Learning to fit a nanobody to an HPt domain

The surface this nanobody covers is a patch of helices, with a short loop at one edge, on an HPt domain-containing protein from Candidatus Aminicenantes. Aromatic and aliphatic side chains share the patch with charged and polar ones.

The target sequence is: MAGKNSTPAPIDRKEALERIGGDAAFLQELLGIYDEDFHNKYDELGKAVEEKDFQVIREAGHYLKGASANLSLPALREAAWKMEQAGQNQDLKAAREALEALEREYRRLKDFLRESG

The starting nanobody is: EVQLVESGGGLVQAGESLRLSCAASGSIEDAHIMGWYRQPPGKQREGVAAITSLGVTGYAESVKGRFAISKANAKNTVYLQMNSLRPEDTAVYYCKVLTSIYDYWGQGTQVTVSS

Computed backbone of the complex, before any changes:
């Protein structure tokens, strides 16, 4: 299944706009503050994975899951949920995989936003 | 479940200041984006300011430099300091808290700025 079907857009823009009353300029502002939060938490997660700090893995994963859900970012939400679960389950392999997915999906989001506008 | 109550609205003259408060009935530490929106007369609701739980703030272009959002987690409260108010800032102002599961909106508080 993977890779041959269309991948969902990194943001469900219609849903995100509806949740905030249709203000596209303000959605752009919210995506900017998400960018800062993402970098902060991604750096924290990288260190936590190296140190096997599963409490931080769970908590930062939980944070990014919520922040991604707030802006209708389904792939980032899923990667963050997997990170949270890896922390909950003390599963370092799953945490490494989730960290890679977070970086990949974040880059995909940034490329998508640059191209569409 | 969280309930939000806005306060601090009123009638002021252009150039004056108001401070809006949004008190939450429960903990807002798990809220990831908290913010203020407004609905001017006859217009769609628009974003004003947002703050993340990490303290990163963002503002609509029309209010940058005049409005400041802040939060006090210990009081479960989000604030909007509105300086140099203009007639076009007249609107019902709504607090909004986004969690991973639900969006919570307050009931709104009227701000009217006369020239």
């Amino acid at each position: 299944m993977a890779g041959k079907n269309s991948t969902p857009a990194p943001i469900d823009r219609k849903e995100a706009l509806e949740r905030i009353g249709g203000d596209a300029a303000f959605l752009q502002e919210l995506l900017g503050i998400y960018d800062e939060d993402f970098h902060n938490k991604y750096d924290e997660l990288g260190k936590a994975v190296e140190e096997k700090d599963f409490q931080v893995i769970r908590e930062a994963g939980h944070y990014l899951k919520g922040a991604s859900a707030n802006l209708s970012l389904p792939a980032l939400r899923e990667a963050a949920w997997k990170m949270e679960q890896a922390g909950q389950n003390q599963d370092l392999k799953a945490a490494r995989e989730a960290l890679e997915a977070l970086e990949r999906e974040y880059r995909r989001l940034k490329d998508f936003l640059r191209e569409s506008g | 479940e969280v309930q939000l109550v806005e306060s601090g609205g009123g009638l002021v003259q252009a150039g004056e200041s108001l401070r809006l408060s949004c008190a939450a009935s429960g903990s807002i530490e798990d809220a990831h984006i908290m913010g203020w929106y407004r609905q001017p007369p006859g217009k769609q609701r628009e974003g004003v300011a947002a703050i993340t739980s990490l303290g990163v703030t963002g503002y609509a272009e029309s209010v940058k430099g005049r409005f400041a959002i802040s939060k006090a987690n210990a009081k479960n409260t989000v604030y909007l300091q509105m300086n140099s108010l203009r007639p076009e800032d007249t609107a019902v102002y709504y607090c909004k808290v986004l969690t991973s599961i639900y969006d919570y909106w307050g009931q709104g508080t009227q701000v009217t700025v006369s020239s």

All structures and outcomes here come from a structural model, so they are plausible predictions that no experiment has checked. Residues are numbered sequentially along each chain, without an antibody numbering scheme.

At the start, the binder's CDR1 loop lies against the target around Tyr63 and Asn70, CDR2 follows the target helix from Glu29 to Lys41, and CDR3 reaches target Arg19 and Asn70. The binder's framework joins in, with Tyr37 resting on target Ile20 and Phe26. Every substitution is in the binder, and each mutant is built from and compared with the best design so far, called the template.

1. What happens when p.Ile33Leu in CDR1 is combined with p.Ala50Val and p.Gly58Thr in CDR2? Predicted binding is greatly reduced. In the template, binder Ile33 rests on target Asn70 and Leu71, binder Ala50 meets target Phe26, and binder Gly58 grazes target Glu29 and Ile33. Branched side chains may crowd the small CDR2 sites, but the mutant cannot be placed reliably, so no single substitution can be blamed.

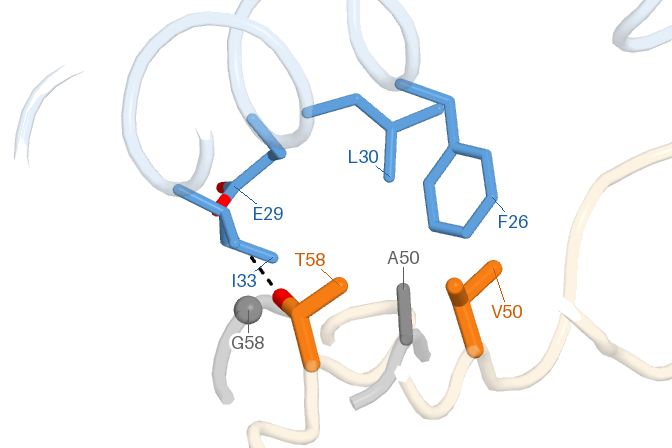
Close-up of p.Gly58Thr and p.Ala50Val, with old side chains in gray, new ones in orange, and target Phe26, Glu29, Leu30 and Ile33 in blue. The close-ups each come from a single predicted structure, whose polar contacts are dashed; the discussion ignores those that don't recur across predictions.

2. How does p.Ala50Phe in CDR2 fare alone? It is predicted to destabilize the complex severely. The alanine's methyl group already touches target Phe26, and with phenylalanine there is no trustworthy bound arrangement. Aromatic rings often pair well, but only where there is room, and this site probably has too little.

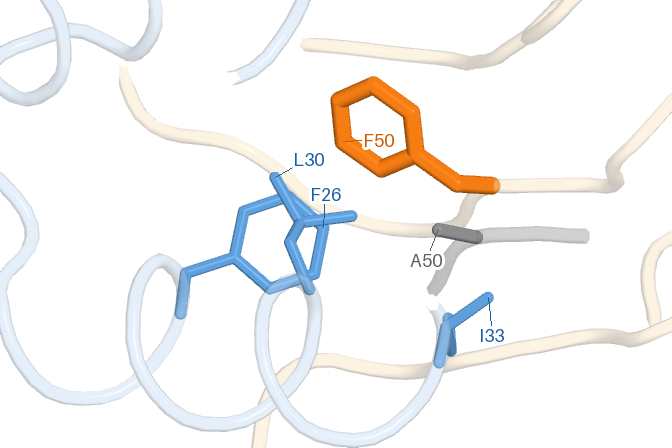
The p.Ala50Phe substitution beside target Phe26, Leu30 and Ile33.

3. What follows from p.Thr52Pro in CDR2 with p.Thr99Asn and p.Ser100Thr in CDR3? The set is predicted to be very harmful. Binder Thr52 normally lies against target Ile33 and hydrogen bonds to target Asp37, while the CDR3 residues only skim the area around target Asn70. Proline lacks a hydroxyl and constrains the backbone, which makes it a plausible cause, although the mutant's placement is too uncertain to tell.

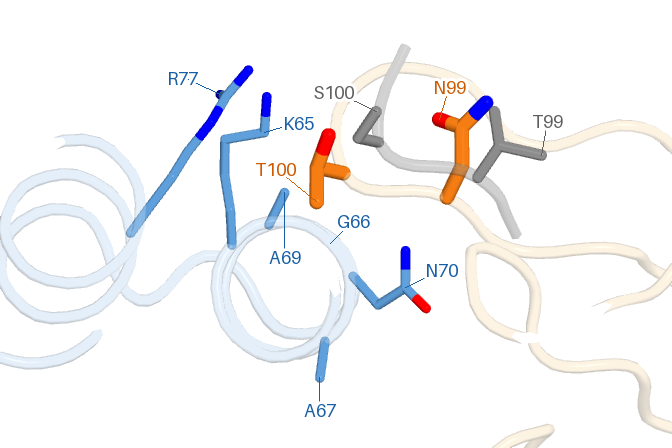
The p.Ser100Thr and p.Thr99Asn substitutions, overlaid on the template's pose, near target Ala69, Asn70 and Arg77.

4. What does p.Leu54Tyr do in CDR2? It is predicted to impair binding sharply. The leucine nestles among target Asp37, Lys41 and Tyr63, whereas the tyrosine meets target Asn40 and Lys41, giving up Asp37 and Tyr63. The long, flat ring apparently cannot settle where the compact aliphatic side chain fits.

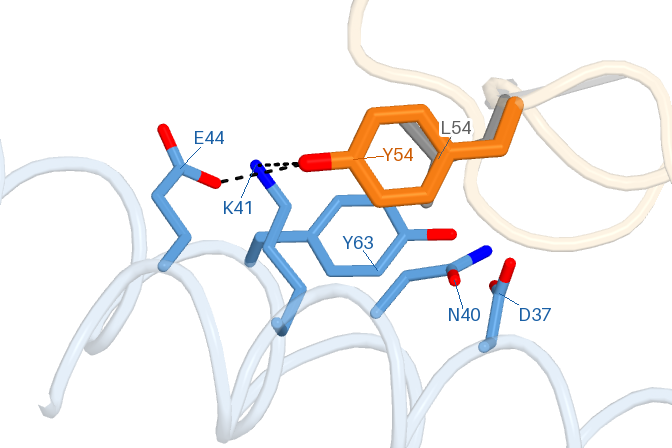
The p.Leu54Tyr substitution with target Asp37, Asn40, Lys41 and Tyr63.

5. What comes of p.Ile33Arg in CDR1 together with p.Thr52Ser and p.Gly58Thr in CDR2? Predicted binding is much reduced, and the nanobody adopts a different pose. Binder residue 33 leaves target Asn70 and Leu71 to form salt bridges with target Asp43 and Glu50. Binder Ser52 now touches target Tyr42 instead of Asp37, and binder Thr58 brushes target Asp43. A long, charged residue may be hard to bury in the original interface, though its effect is not isolated here.

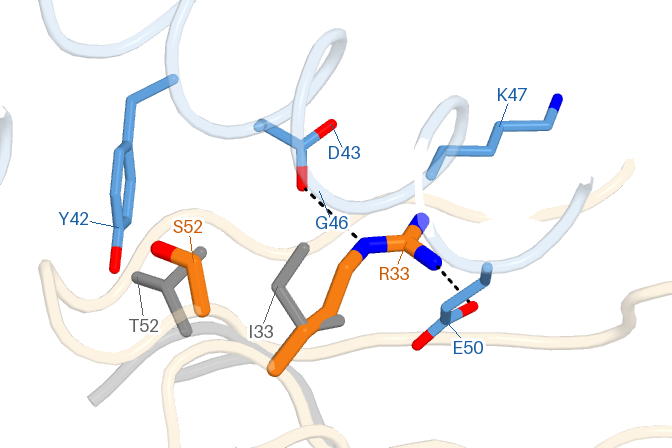
The p.Ile33Arg and p.Thr52Ser substitutions, with the template overlaid on the mutant's pose, near target Tyr42, Asp43, Lys47 and Glu50.

6. How does the complex respond to p.Ala50Trp in CDR2 plus p.Leu98Thr and p.Asp103Trp in CDR3? Together they are predicted to destabilize it greatly. In the template, these positions contact target Phe26, Asn70 and Arg19, respectively. No dependable pose emerges for the mutant, but a bulky ring facing Phe26 and removal of the charge that pairs with Arg19 could both contribute.

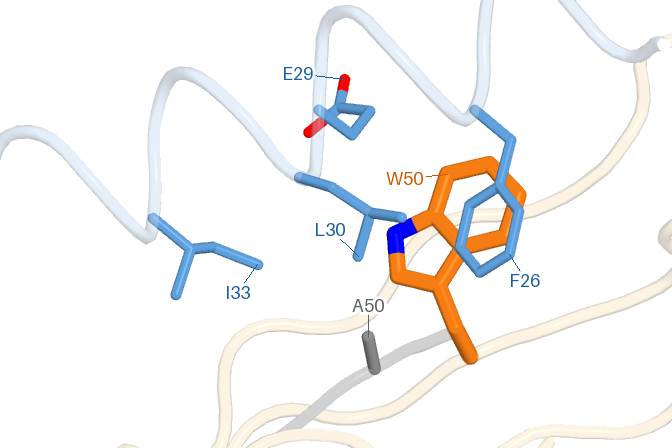
The p.Ala50Trp substitution among target Phe26, Glu29, Leu30 and Ile33.

7. What is the effect of p.Leu98Ile in CDR3? It is predicted to be harmful. Both isomers lie against target Asn70, so the contacts do not explain the difference. Isoleucine branches closer to the backbone, which might alter how this loop sits.

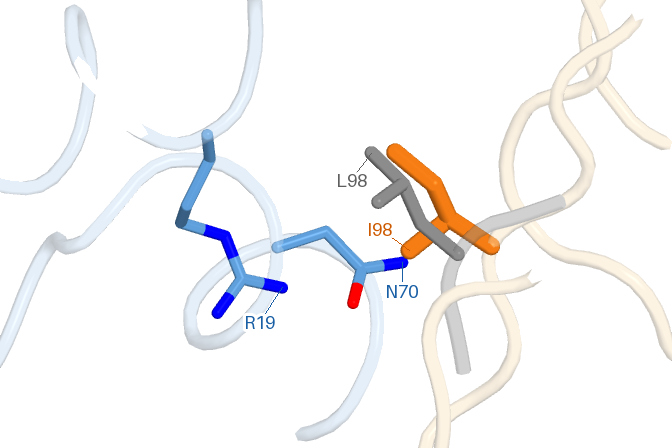
The p.Leu98Ile substitution with target Arg19 and Asn70.

8. What about p.Asp103Thr, also in CDR3? Predicted binding is reduced. The aspartate rests against target Arg19 and forms a salt bridge with it, while the neutral threonine makes only glancing contact. Losing that charge pairing is the likely cost.

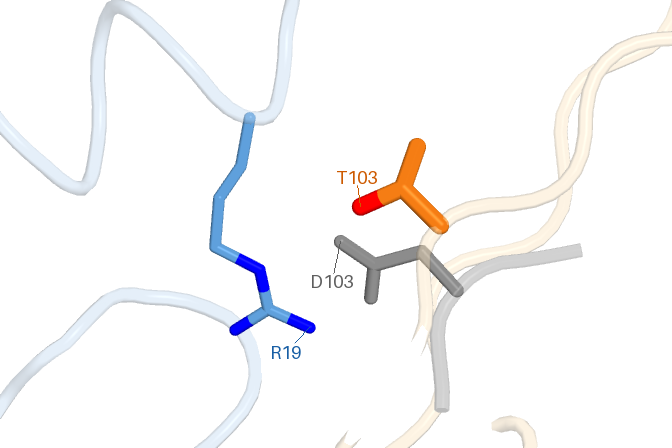
The p.Asp103Thr substitution next to target Arg19.

9. How does p.Ala50Val in CDR2 behave by itself? It is predicted to impair binding, so the starting design remains the template. Valine keeps the contact with target Phe26 and adds target Leu30. Elsewhere, however, binder His32 loses target Ala67, binder Ile33 loses target Leu71, and binder Thr52 loses target Ile33. Even modest extra bulk here seems to push neighboring parts of the interface apart.

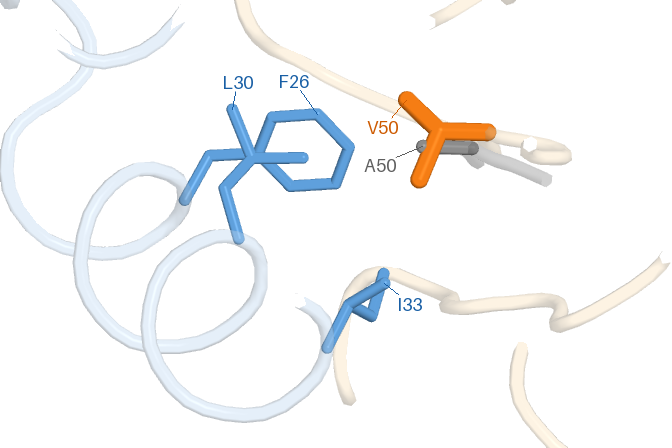
The p.Ala50Val substitution facing target Phe26, Leu30 and Ile33.

10. What results when p.Ala31Ser in CDR1 joins p.Leu98Ile and p.Ser100Glu in CDR3? Predicted binding is improved, and this mutant becomes the template. Binder Ala31 has no consistent partner, but Ser31 hydrogen bonds to the backbone of target Tyr63 and Ala67, lies against Tyr63 and Gly66, and bonds through its own backbone to target Asn70. Binder Ser100 only grazes the target, whereas Glu100 rests on target Ala69, makes a backbone hydrogen bond to Asn70 and forms a salt bridge with target Arg77. Binder residue 98 stays on Asn70. In exchange, binder His32 loses target Tyr63 and Ala67, and binder Lys64 loses its salt bridge to target Glu29. Since p.Leu98Ile alone is predicted to be harmful, the gain probably comes from the new polar contacts, though the serine's and glutamate's shares cannot be separated.

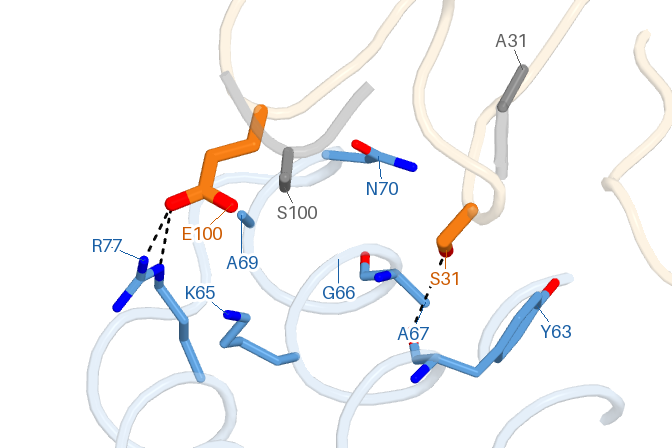
The p.Ser100Glu and p.Ala31Ser substitutions along target Tyr63, Gly66, Ala67, Ala69, Asn70 and Arg77.

11. What do p.Ser31Glu in CDR1, p.Gly58Ala in CDR2 and p.Ile98Val in CDR3 do to this template? They are predicted to be strongly harmful. Binder Glu31 keeps none of the serine's steady contacts, perhaps because it is too large to sit so near the target helix. Binder Ala58 gains packing against target Glu29 and Ile33, and binder Val98 still meets target Asn70. The salt bridge from binder Lys64 returns, but hydrogen bonds from binder Thr52 to target Asp37 and from binder Tyr59 to target Glu29 disappear.

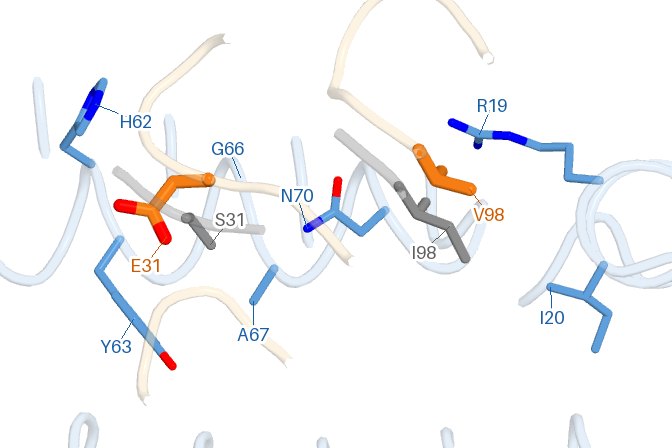
The p.Ser31Glu and p.Ile98Val substitutions with target Arg19, Ile20, Tyr63, Gly66, Ala67 and Asn70.

12. Where do p.Ser31Arg in CDR1, p.Tyr59Asn in CDR2 and p.Glu100Asp in CDR3 lead? Predicted binding is steeply reduced. Binder Arg31 hydrogen bonds to target His62 but gives up the serine's bonds to the target backbone. Binder Asp100 retains its backbone bond to target Asn70 while losing target Ala69 and Arg77, presumably because it is shorter than glutamate. Binder residue 59 keeps its backbone bond to target Glu29, so positions 31 and 100 are the likelier causes. Packing on target Phe26 by binder Ala50 is also lost.

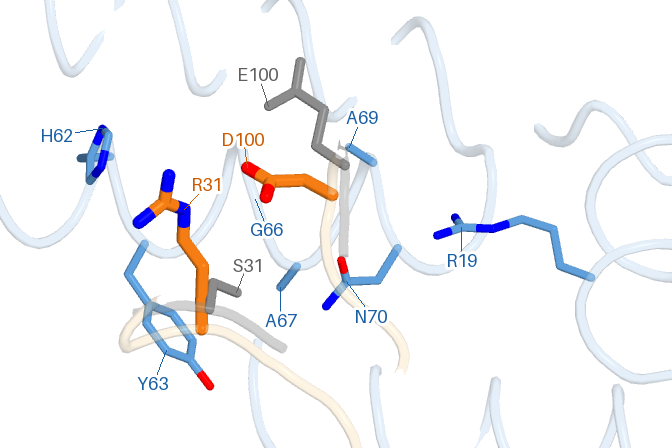
The p.Ser31Arg and p.Glu100Asp substitutions near target His62, Tyr63, Gly66, Ala69 and Asn70.

13. What does p.Val56Lys bring to CDR2? It is predicted to destabilize the complex markedly. The valine lies against target Ile33 and Glu36, and the lysine keeps the former while forming a salt bridge with the latter. Meanwhile, binder Ser31 loses its hydrogen bond to target Tyr63, and binder Trp105 parts from target Ile20. The contacts only partly explain so large a drop, but a salt bridge may not repay the cost of restraining a flexible lysine and stripping away its water.

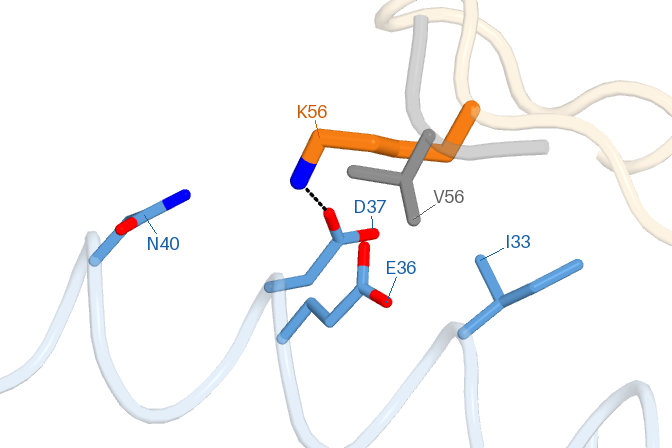
The p.Val56Lys substitution beside target Ile33, Glu36, Asp37 and Asn40.

14. How does p.Tyr59Gln in CDR2 combine with p.Ile98Val and p.Asp103Thr in CDR3? The combination is predicted to impair binding severely. Binder Gln59 preserves the backbone bond to target Glu29, and binder Val98 stays on target Asn70. Binder Thr103 again forfeits the salt bridge to target Arg19, and this time the backbone bond from binder Thr99 to Arg19 goes too. Binder Ser31 also loses its bonds to the target backbone, suggesting a disturbance that spreads beyond CDR3.

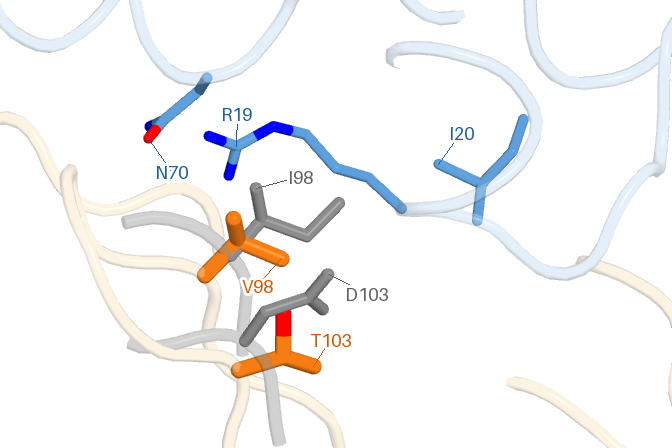
The p.Ile98Val and p.Asp103Thr substitutions with target Arg19, Ile20 and Asn70.

15. What if CDR2 takes p.Ala50Met, p.Thr52Val and p.Tyr59Phe at once? Predicted binding is greatly reduced, and the mutant has no convincing position on the target. In the template, these residues touch target Phe26, hydrogen bond to target Asp37 and make a backbone bond to target Glu29, respectively. Methionine may overfill the first site, and valine mimics threonine's shape without the hydroxyl that Asp37 engages.

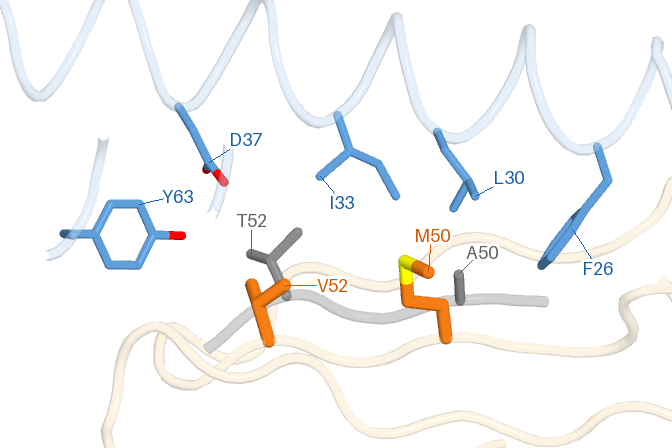
The p.Thr52Val and p.Ala50Met substitutions among target Phe26, Leu30, Ile33, Asp37 and Tyr63.

16. How does p.Thr52Ser in CDR2 fare on its own? It is predicted to be helpful, and it is carried into the template. Serine keeps the hydrogen bond to target Asp37 while shedding the threonine's packing against target Ile33 and Asp37. Binder Ser53 gains a hydrogen bond to target Tyr63, binder Ser31 trades its bond to Tyr63 for packing on target Ala67, and binder Ile33 shifts from target Asn70 and Leu71 to Leu30. Removing a methyl group may let the loops settle more comfortably. The same substitution appears in mutant 5, where its companions probably mask any benefit.

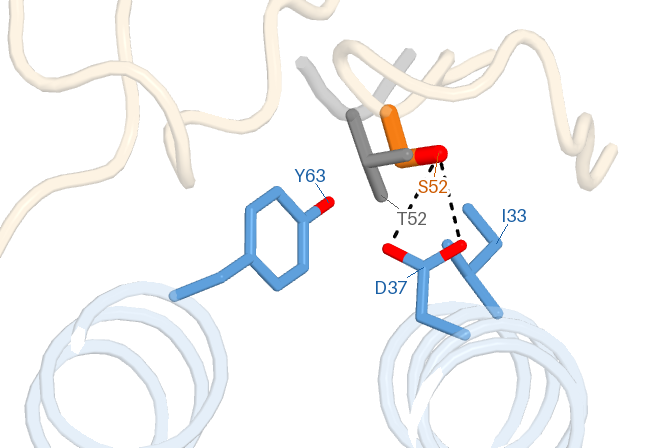
The p.Thr52Ser substitution with target Ile33, Asp37 and Tyr63.

17. What happens with p.Asp30His in CDR1 alongside p.Ser52Asp and p.Leu54Asn in CDR2? They are predicted to destabilize the complex, and the template is kept. Binder residue 30 only brushes target Tyr63 in either form. Binder Asp52 hydrogen bonds to Tyr63 but puts a negative charge beside target Asp37, the serine's former partner. Binder Asn54 also bonds to Tyr63, yet lacks the leucine's packing against target Asp37, Asn40 and Lys41. Charge repulsion and lost packing plausibly outweigh the new bonds.

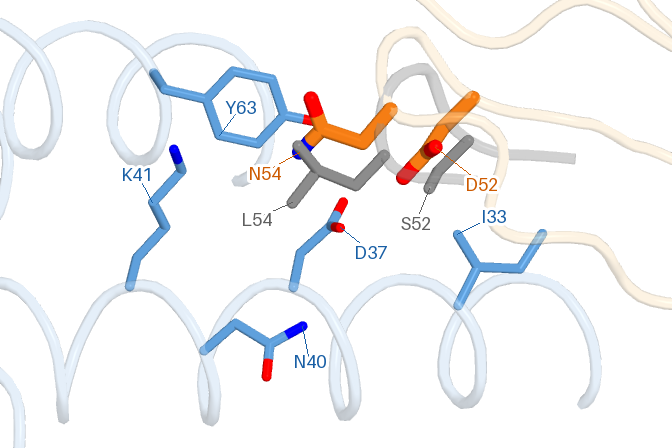
The p.Leu54Asn and p.Ser52Asp substitutions near target Ile33, Asp37, Asn40, Lys41 and Tyr63.

The best design overall is mutant 16, which carries p.Ala31Ser, p.Thr52Ser, p.Leu98Ile and p.Ser100Glu. Its predicted binding is greatly improved over the start, and its interface is modelled with confidence.

Its sequence is: EVQLVESGGGLVQAGESLRLSCAASGSIEDSHIMGWYRQPPGKQREGVAAISSLGVTGYAESVKGRFAISKANAKNTVYLQMNSLRPEDTAVYYCKVITEIYDYWGQGTQVTVSS

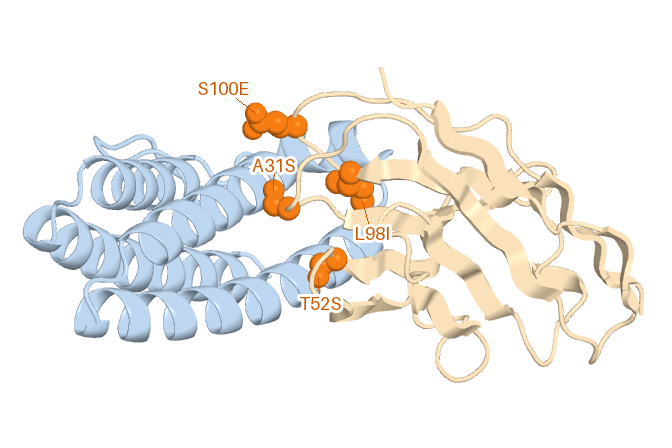
The whole final complex, with the target in pale blue, the binder in pale orange and the side chains that differ from the start as orange spheres.

For this target, the predictions favor small side chains where the binder comes close: Ser31 against the target helix at Gly66 and Ala67, Ala50 against target Phe26, and Ser52 offering a hydroxyl to target Asp37, with binder Ser53 bonding to target Tyr63. They favor aliphatic residues at binder Leu54 and Val56, which cover the target helix from Ile33 to Lys41. Binder Ile33, Tyr37 and Ile98 complete the modelled packing over target Ile20, Phe26 and Leu30, although isoleucine at 98 shows no benefit alone.

Acidic residues are favored opposite the target's arginines. Binder Glu100 reaches Arg77, though the support for it, as for Ser31, comes from combined substitutions. Binder Asp103 pairs with Arg19 in earlier templates and seems worth keeping, even though that salt bridge is not among the final contacts. The predictions argue against extra bulk at binder position 50, long charged residues at 31 or 56, tyrosine at 54, and any replacement at 52 that removes the hydroxyl.